# Nanobody variants against a Rieske domain-containing protein

This site on a Rieske domain-containing protein from Gammaproteobacteria mixes aliphatic side chains with aspartates and exposed backbone. A binder has to cover the greasy surface without leaving the polar groups cut off from both water and hydrogen-bond partners. All structures and binding effects here come from computation, not measurement.

Target sequence: MSHILCKTSDIEDPGSKGFELKIKRKMQSIFVVHKDREFFAYYNDCPHTGATLEWQEDQFLDLDKALIQCATHDALFIINSGECIAGPCVGEALTSLPLSVIDDTLHLDI

Starting nanobody (VHH): QVQLVESGGGVVQPGRSLRLSCAASGFTSSIYLYGWYRQAPGKQRELVARINLPSGSTNYADSVKGRFTISRDNSKNTMYLQMNSLKPEDTAVYYCAAVDLLSPSDAKLYWGQGTQVTVSS

Predicted starting complex, target first:
Amino acid sequence: MSHILCKTSDIEDPGSKGFELKIKRKMQSIFVVHKDREFFAYYNDCPHTGATLEWQEDQFLDLDKALIQCATHDALFIINSGECIAGPCVGEALTSLPLSVIDDTLHLDI
Amino acid sequence: QVQLVESGGGVVQPGRSLRLSCAASGFTSSIYLYGWYRQAPGKQRELVARINLPSGSTNYADSVKGRFTISRDNSKNTMYLQMNSLKPEDTAVYYCAAVDLLSPSDAKLYWGQGTQVTVSS
């Protein structure tokens, strides 16, 4: 099953965007990062506390937009793998989600 | 070879100060951030302080705010942790860590060997 998220142009490069959608009959929060012409999706669920990550609407990256940031405990994650490399959850990771791009449109391929 | 070397640990009485140093070598690109972590016996490693080098912004654990200061030497690849008003609960092995960016979407974390800080009368 596939969920249509947005146009690729709806997310700046570098940039990020949050989505709430029904996955397997349950509302889920996810986010997408656009960086260097690539897209990466994760559940919006910090492995340390389970809290949502964004420090402001659609803002999932640190100030220099090099890493994903969780605002609650300032954990930092590698964009392309979701692995935590700074903060209280080093050794843990975000849960990645499969994406595809079809006709300039992002699809979540769950 | 990338190396991080801590120094400045030791035994001190409560209320005193220590300054830890972390010397970095072998990095071919600019380090993106430095961190200090600590691990007490039987406890998980925890973040103490972090500095992002592009912006200079800092982040501290609640337990050390107002007492500890992370800084860097502008002319050297050396990072410091000034630890004031030390308490017995600050006793731990302190680790320097550095993050280097490998690509626009990838990075790597490096660790030092650790230095012991003991706060006791």
């Amino acid at each position: 099953m596939s969920h249509i998220l947005c146009k690729t142009s709806d997310i700046e490069d570098p940039g990020s965007k949050g989505f709430e959608l029904k996955i397997k009959r349950k509302m889920q929060s996810i986010f997408v990062v656009h960086k260097d012409r690539e897209f990466f999706a994760y559940y919006n669920d910090c492995p340390h506390t389970g809290a949502t990550l964004e420090w402001q609407e659609d803002q999932f990256l640190d100030l220099d937009k090099a890493l994903i940031q969780c605002a609650t405990h300032d954990a930092l994650f590698i964009i392309n793998s979701g692995e935590c490399i700074a903060g209280p959850c080093v050794g843990e990771a975000l849960t990645s989600l499969p994406l595809s791009v079809i006709d300039d449109t992002l699809h979540l391929d769950i | 070879q990338v190396q991080l070397v801590e120094s400045g640990g030791g035994v001190v009485q409560p209320g005193r100060s220590l300054r830890l140093s972390c010397a970095a070598s072998g990095f071919t690109s600019s380090i993106y951030l430095y961190g200090w972590y600590r691990q007490a016996p039987g406890k998980q490693r925890e973040l103490v302080a972090r500095i992002n080098l592009p912006s200079g912004s800092t982040n501290y654990a609640d337990s050390v705010k107002g007492r500890f200061t992370i800084s860097r030497d502008n002319s050297k690849n050396t990072m410091y942790l000034q630890m004031n008003s030390l308490k017995p609960e600050d006793t731990a092995v302190y680790y320097c860590a550095a993050v280097d960016l490998l690509s626009p979407s990838d990075a790597k974390l490096y660790w030092g060997q650790g230095t012991q800080v003991t706060v006791s009368s």

Numbering is sequential along each chain rather than by an antibody scheme, and residues belong to the nanobody unless marked as the target's. Each trial mutates the reference, meaning the best design so far.

## 1. P54->K/A107->V

P54->K/A107->V is predicted to impair binding severely. In the reference, P54 of CDR2 rests against target D64, while A107 of CDR3 grazes target L67, I78 and I85. The variant has no reliable modelled pose, and neither mutation can be singled out.

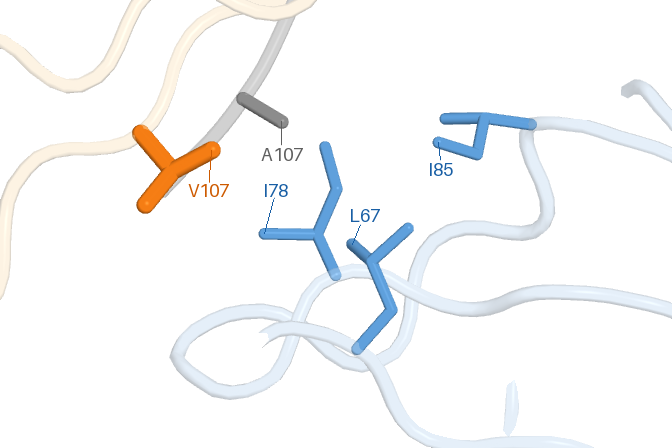
A107->V beside target L67, I78 and I85, with the old side chain gray, the new one orange and target residues blue. These views use one predicted model apiece and draw its polar contacts as dashes; the description keeps to bonds found in a majority of the models.

## 2. N52->K/D106->R

With N52->K/D106->R, computed binding goes down sharply. Beforehand, N52 in CDR2 only brushes target D62, and D106 in CDR3 lies against target N80. The mutant cannot be placed with confidence, so its contacts offer no explanation.

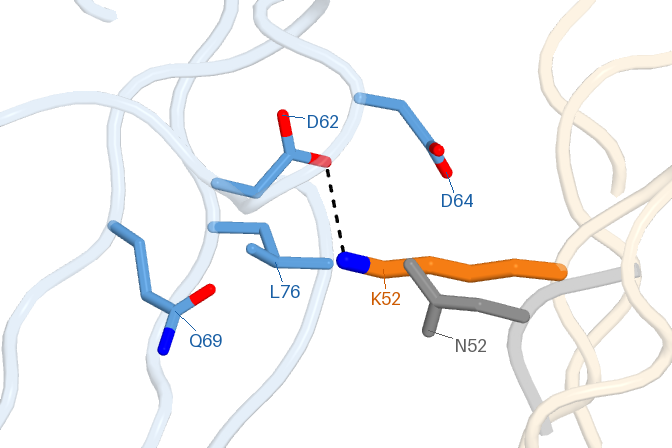
N52->K with target D62, D64, Q69 and L76.

## 3. D106->F

D106->F alone is predicted to impair binding greatly. An aromatic ring replaces the small carboxylate next to target N80, and no dependable pose results. The added bulk or the lost charge could be responsible.

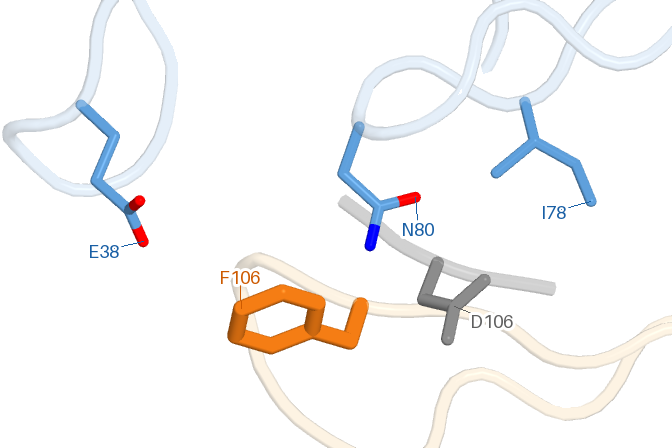
D106->F with target E38, I78 and N80.

## 4. Y32->T/D106->E

Y32->T/D106->E sends computed binding far down. Y32 in CDR1 hydrogen-bonds to target D62 and covers target D64, A66 and L67, a span threonine probably cannot match. Glutamate keeps the charge at 106 but adds length. The new pose is uncertain, and the two effects cannot be separated.

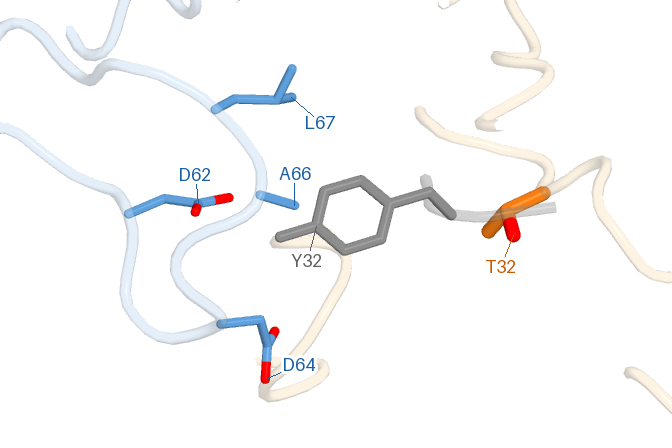
Y32->T laid onto the reference pose, with target D62, D64, A66 and L67.

## 5. R50->Y/P104->S

R50->Y/P104->S is predicted to improve binding, and this variant replaces the start as the reference. In CDR2, Y50 keeps arginine's hydrogen bond to the target D74 backbone and its contact with target L76, while adding packing against target D74, A86 and G87. In CDR3, S104 retains the backbone hydrogen bond to target K35 and adds a bond to target D36.

Elsewhere, Y32 gains a hydrogen bond to target D64, L33 meets target A86, and L47 reaches target P88. This trial alone cannot divide the credit.

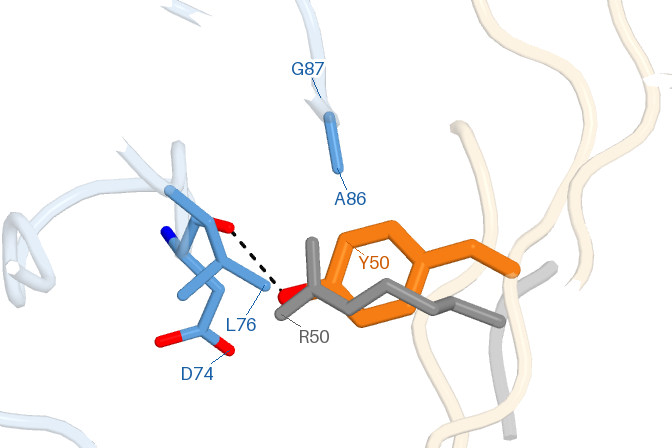
R50->Y with target D74, L76, A86 and G87.

## 6. S104->P

The reversion S104->P leaves computed binding about level, and the reference keeps serine. Proline preserves the backbone bond to target K35, but the hydrogen bonds from 104 to target D36 and from Y32 to target D64 disappear. Both therefore seem dispensable, which points to Y50 as the source of the previous gain. Its flat ring plausibly fits the alanine and glycine surface better than arginine does.

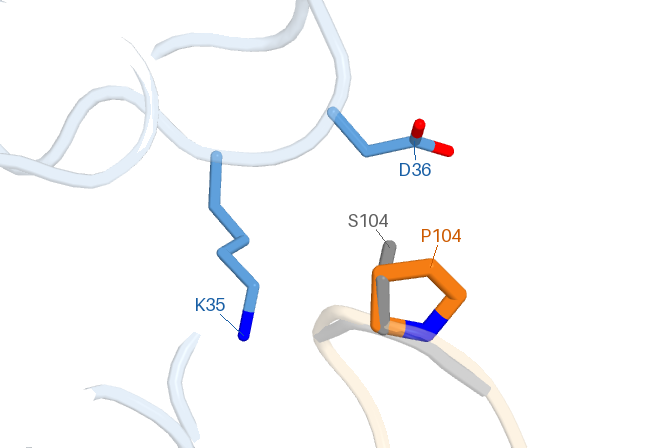
S104->P beside target K35 and D36.

## 7. D106->S

Under D106->S, computed binding drops steeply. Serine only skims target I78 and N80, whereas aspartate sits against the latter, and L109 loses contact with target V90. Since a small replacement also fares badly, bulk alone is unlikely to explain this position's sensitivity.

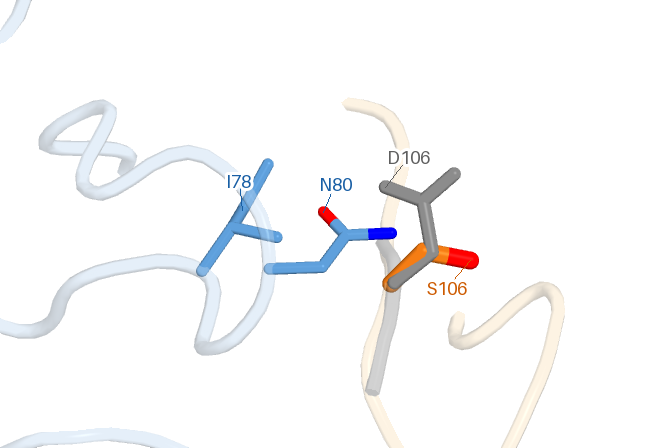
D106->S beside target I78 and N80.

## 8. S105->I

With S105->I, computed binding goes up, and the mutation is carried forward. This CDR3 residue still touches target F40 and I79 and now also packs against target K35 and N80. Its backbone stays hydrogen-bonded to that of target N80, though no longer to target I79. The branched hydrocarbon probably buries enough surface to outweigh that loss.

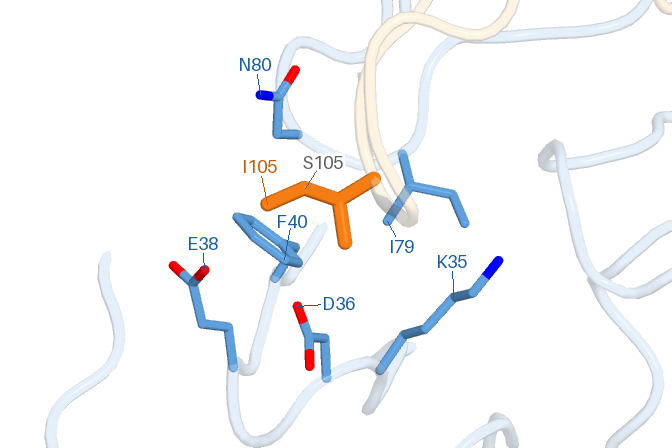
S105->I among target K35, D36, E38, F40, I79 and N80.

## 9. S104->A

S104->A makes little difference to predicted binding and is not adopted. Alanine keeps the backbone bond to target K35 and still touches target D36, without hydrogen-bonding to it. As with proline, the serine hydroxyl appears to be optional.

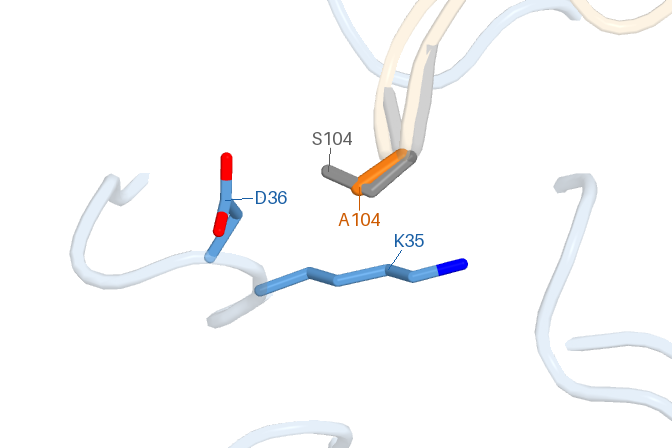
S104->A beside target K35 and D36.

## 10. L33->R/Y50->F

The pair L33->R/Y50->F is predicted to impair binding heavily. Lacking a hydroxyl, F50 loses the bond to the target D74 backbone. It still touches that residue but leaves target L76, A86 and G87. R33 in CDR1 contacts target L76 as well as A86, bringing charge to a nonpolar patch. Either change could account for the loss.

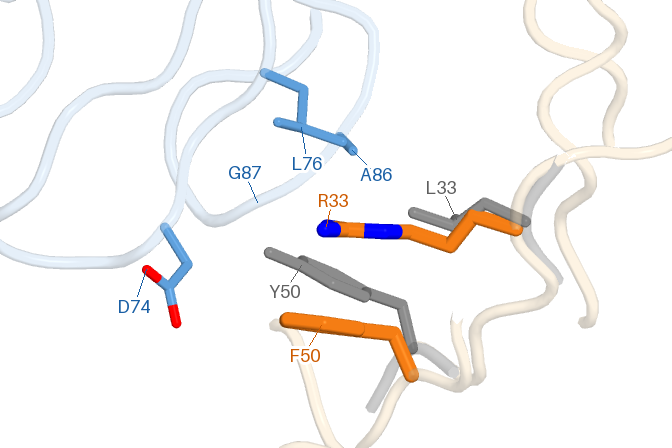
L33->R/Y50->F with target D74, L76, A86 and G87.

## 11. V99->R/I105->Y

After V99->R/I105->Y, computed binding falls far below the reference. V99 in CDR3 normally lies on target I85, and I105 sits against target F40 and I79. Arginine may be too polar for the first spot or tyrosine too large for the second, but there is no trustworthy pose to check.

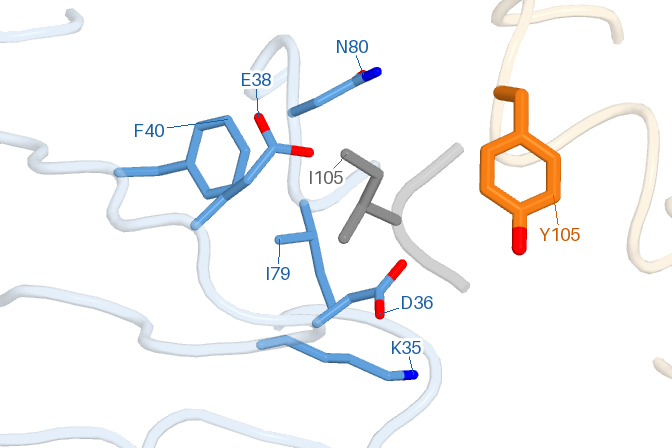
I105->Y laid onto the reference pose, with target K35, D36, E38, F40, I79 and N80.

## 12. L101->Y/A107->V

L101->Y/A107->V brings a large fall in computed binding. In CDR3, Y101 keeps leucine's contact with target A66, bonds to its backbone and reaches target L67, while V107 settles against target I78. However, S104 loses its backbone bond to target K35, and I105 parts from target K35 and F40. One or both larger side chains may shift the loop, gaining local contacts at their neighbours' expense.

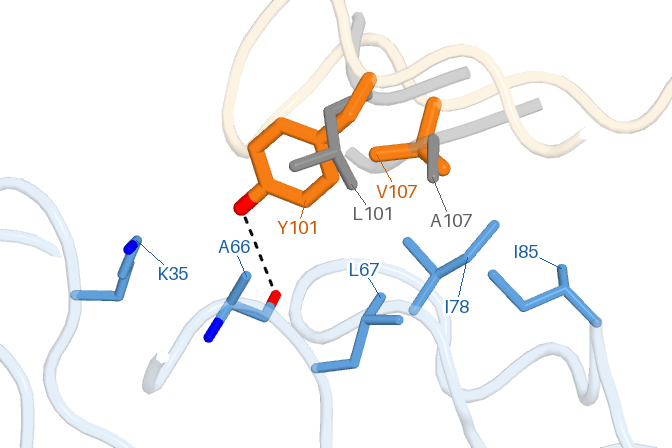
L101->Y/A107->V with target K35, A66, L67, I78 and I85.

## 13. V99->I/S104->T

V99->I/S104->T is predicted to impair binding severely. Yet I99 still lies on target I85, and T104 keeps serine's hydrogen bonds to target K35 and D36. The contacts do not explain this result.

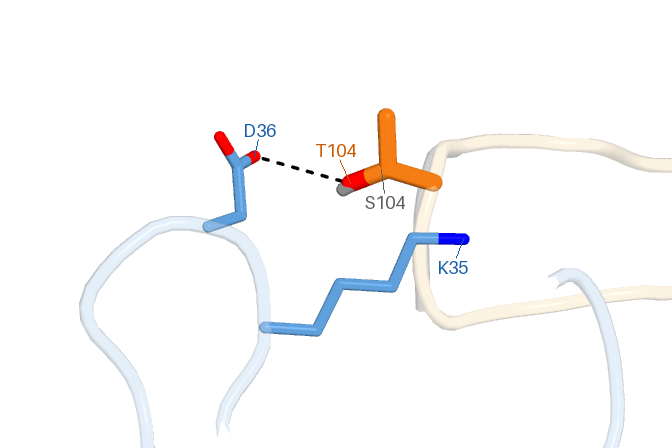
S104->T beside target K35 and D36.

## 14. L33->D

With L33->D, computed binding goes down. Leucine rests on target A86, whereas aspartate scarcely reaches target L76 or A86, and Y50 loses its packing against both. L33 thus seems to support the tyrosine as well as covering nonpolar surface itself.

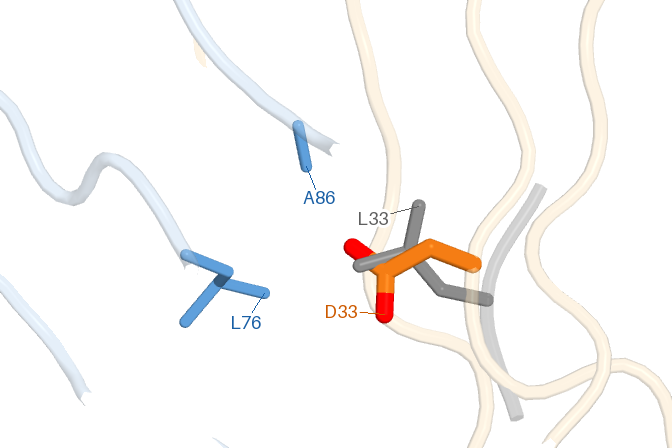
L33->D beside target L76 and A86.

## 15. N52->S

N52->S leaves predicted binding essentially unchanged, so the reference stands. Both side chains make only glancing contact with target D64, suggesting that asparagine contributes little here.

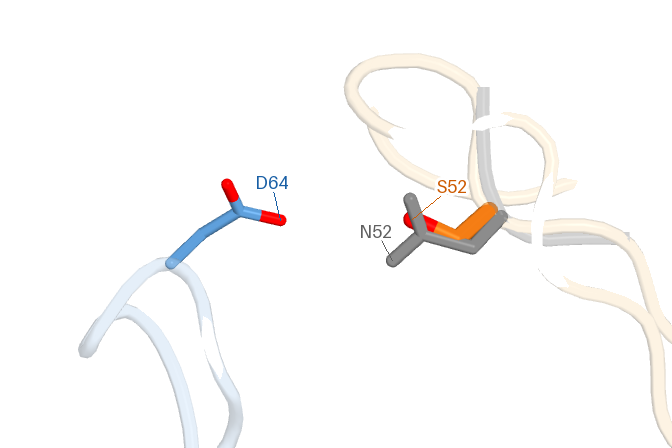
N52->S beside target D64.

## 16. D106->R

On its own, D106->R is predicted to impair binding greatly. Arginine still touches target N80, but L101 loses contact with target A66 and S104 no longer packs against target D36. With phenylalanine and serine also costly, aspartate may help hold CDR3 in shape.

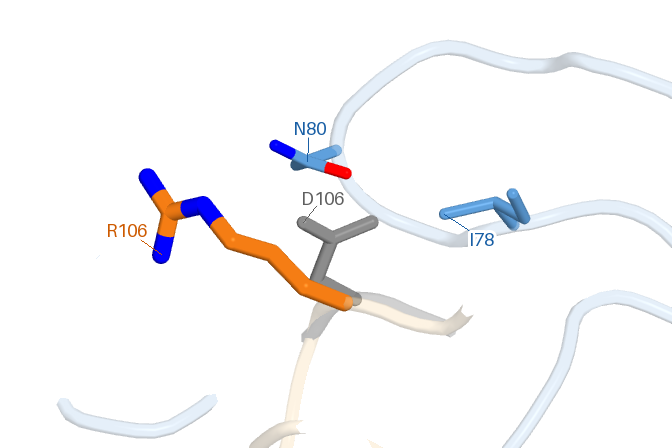
D106->R beside target I78 and N80.

## 17. N52->K/D100->L

N52->K/D100->L raises computed binding, and both mutations enter the reference. Where asparagine hardly engages, K52 forms a salt bridge with target D62, although N59 loses its hydrogen bond to target D74. Position 100 in CDR3 has no lasting target contact before or after. The salt bridge is a plausible cause, but an indirect effect of L100 cannot be excluded. In hindsight, D106->R may be enough to explain trial 2.

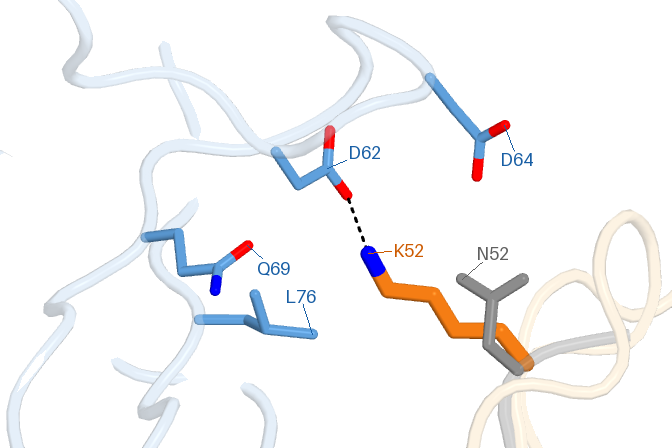
N52->K with target D62, D64, Q69 and L76.

## What this target wants

The best design overall carries R50->Y/N52->K/D100->L/P104->S/S105->I and is predicted to bind far better than the start.

Final sequence: QVQLVESGGGVVQPGRSLRLSCAASGFTSSIYLYGWYRQAPGKQRELVAYIKLPSGSTNYADSVKGRFTISRDNSKNTMYLQMNSLKPEDTAVYYCAAVLLLSSIDAKLYWGQGTQVTVSS

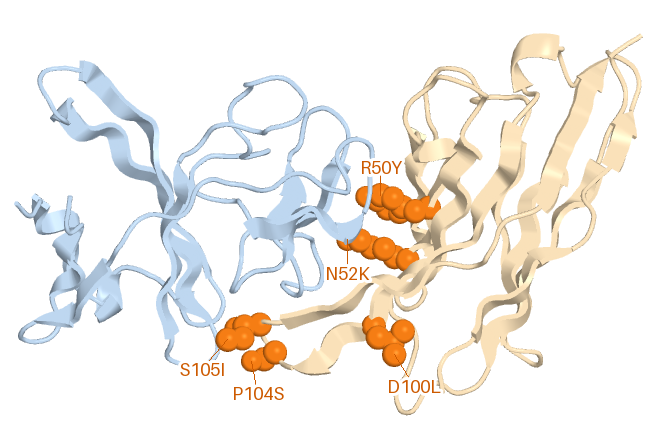
The final complex, with the target pale blue, the binder pale orange and side chains that differ from the start as orange spheres.

The predictions favor tyrosine at 50, covering target L76, A86 and G87 while bonding to the target D74 backbone, with nonpolar L33 alongside. In CDR3 they favor isoleucine at 105 against target F40 and I79, and aspartate at 106. Y32 and K52 supply a hydrogen-bond donor and a positive charge for target D62, though lysine's predicted benefit appears only together with L100. V99, L101 and L109 cover target I85 and A66, while framework Y37, L47 and W111 meet the target loop from G87 to V90.

Position 104 bonds through its backbone and accepts serine, alanine or proline. The predictions argue against replacing D106 or putting aspartate at 33. On the weaker evidence of paired mutations, they also discourage shrinking Y32, removing the Y50 hydroxyl, and enlarging residues 99, 101 or 107.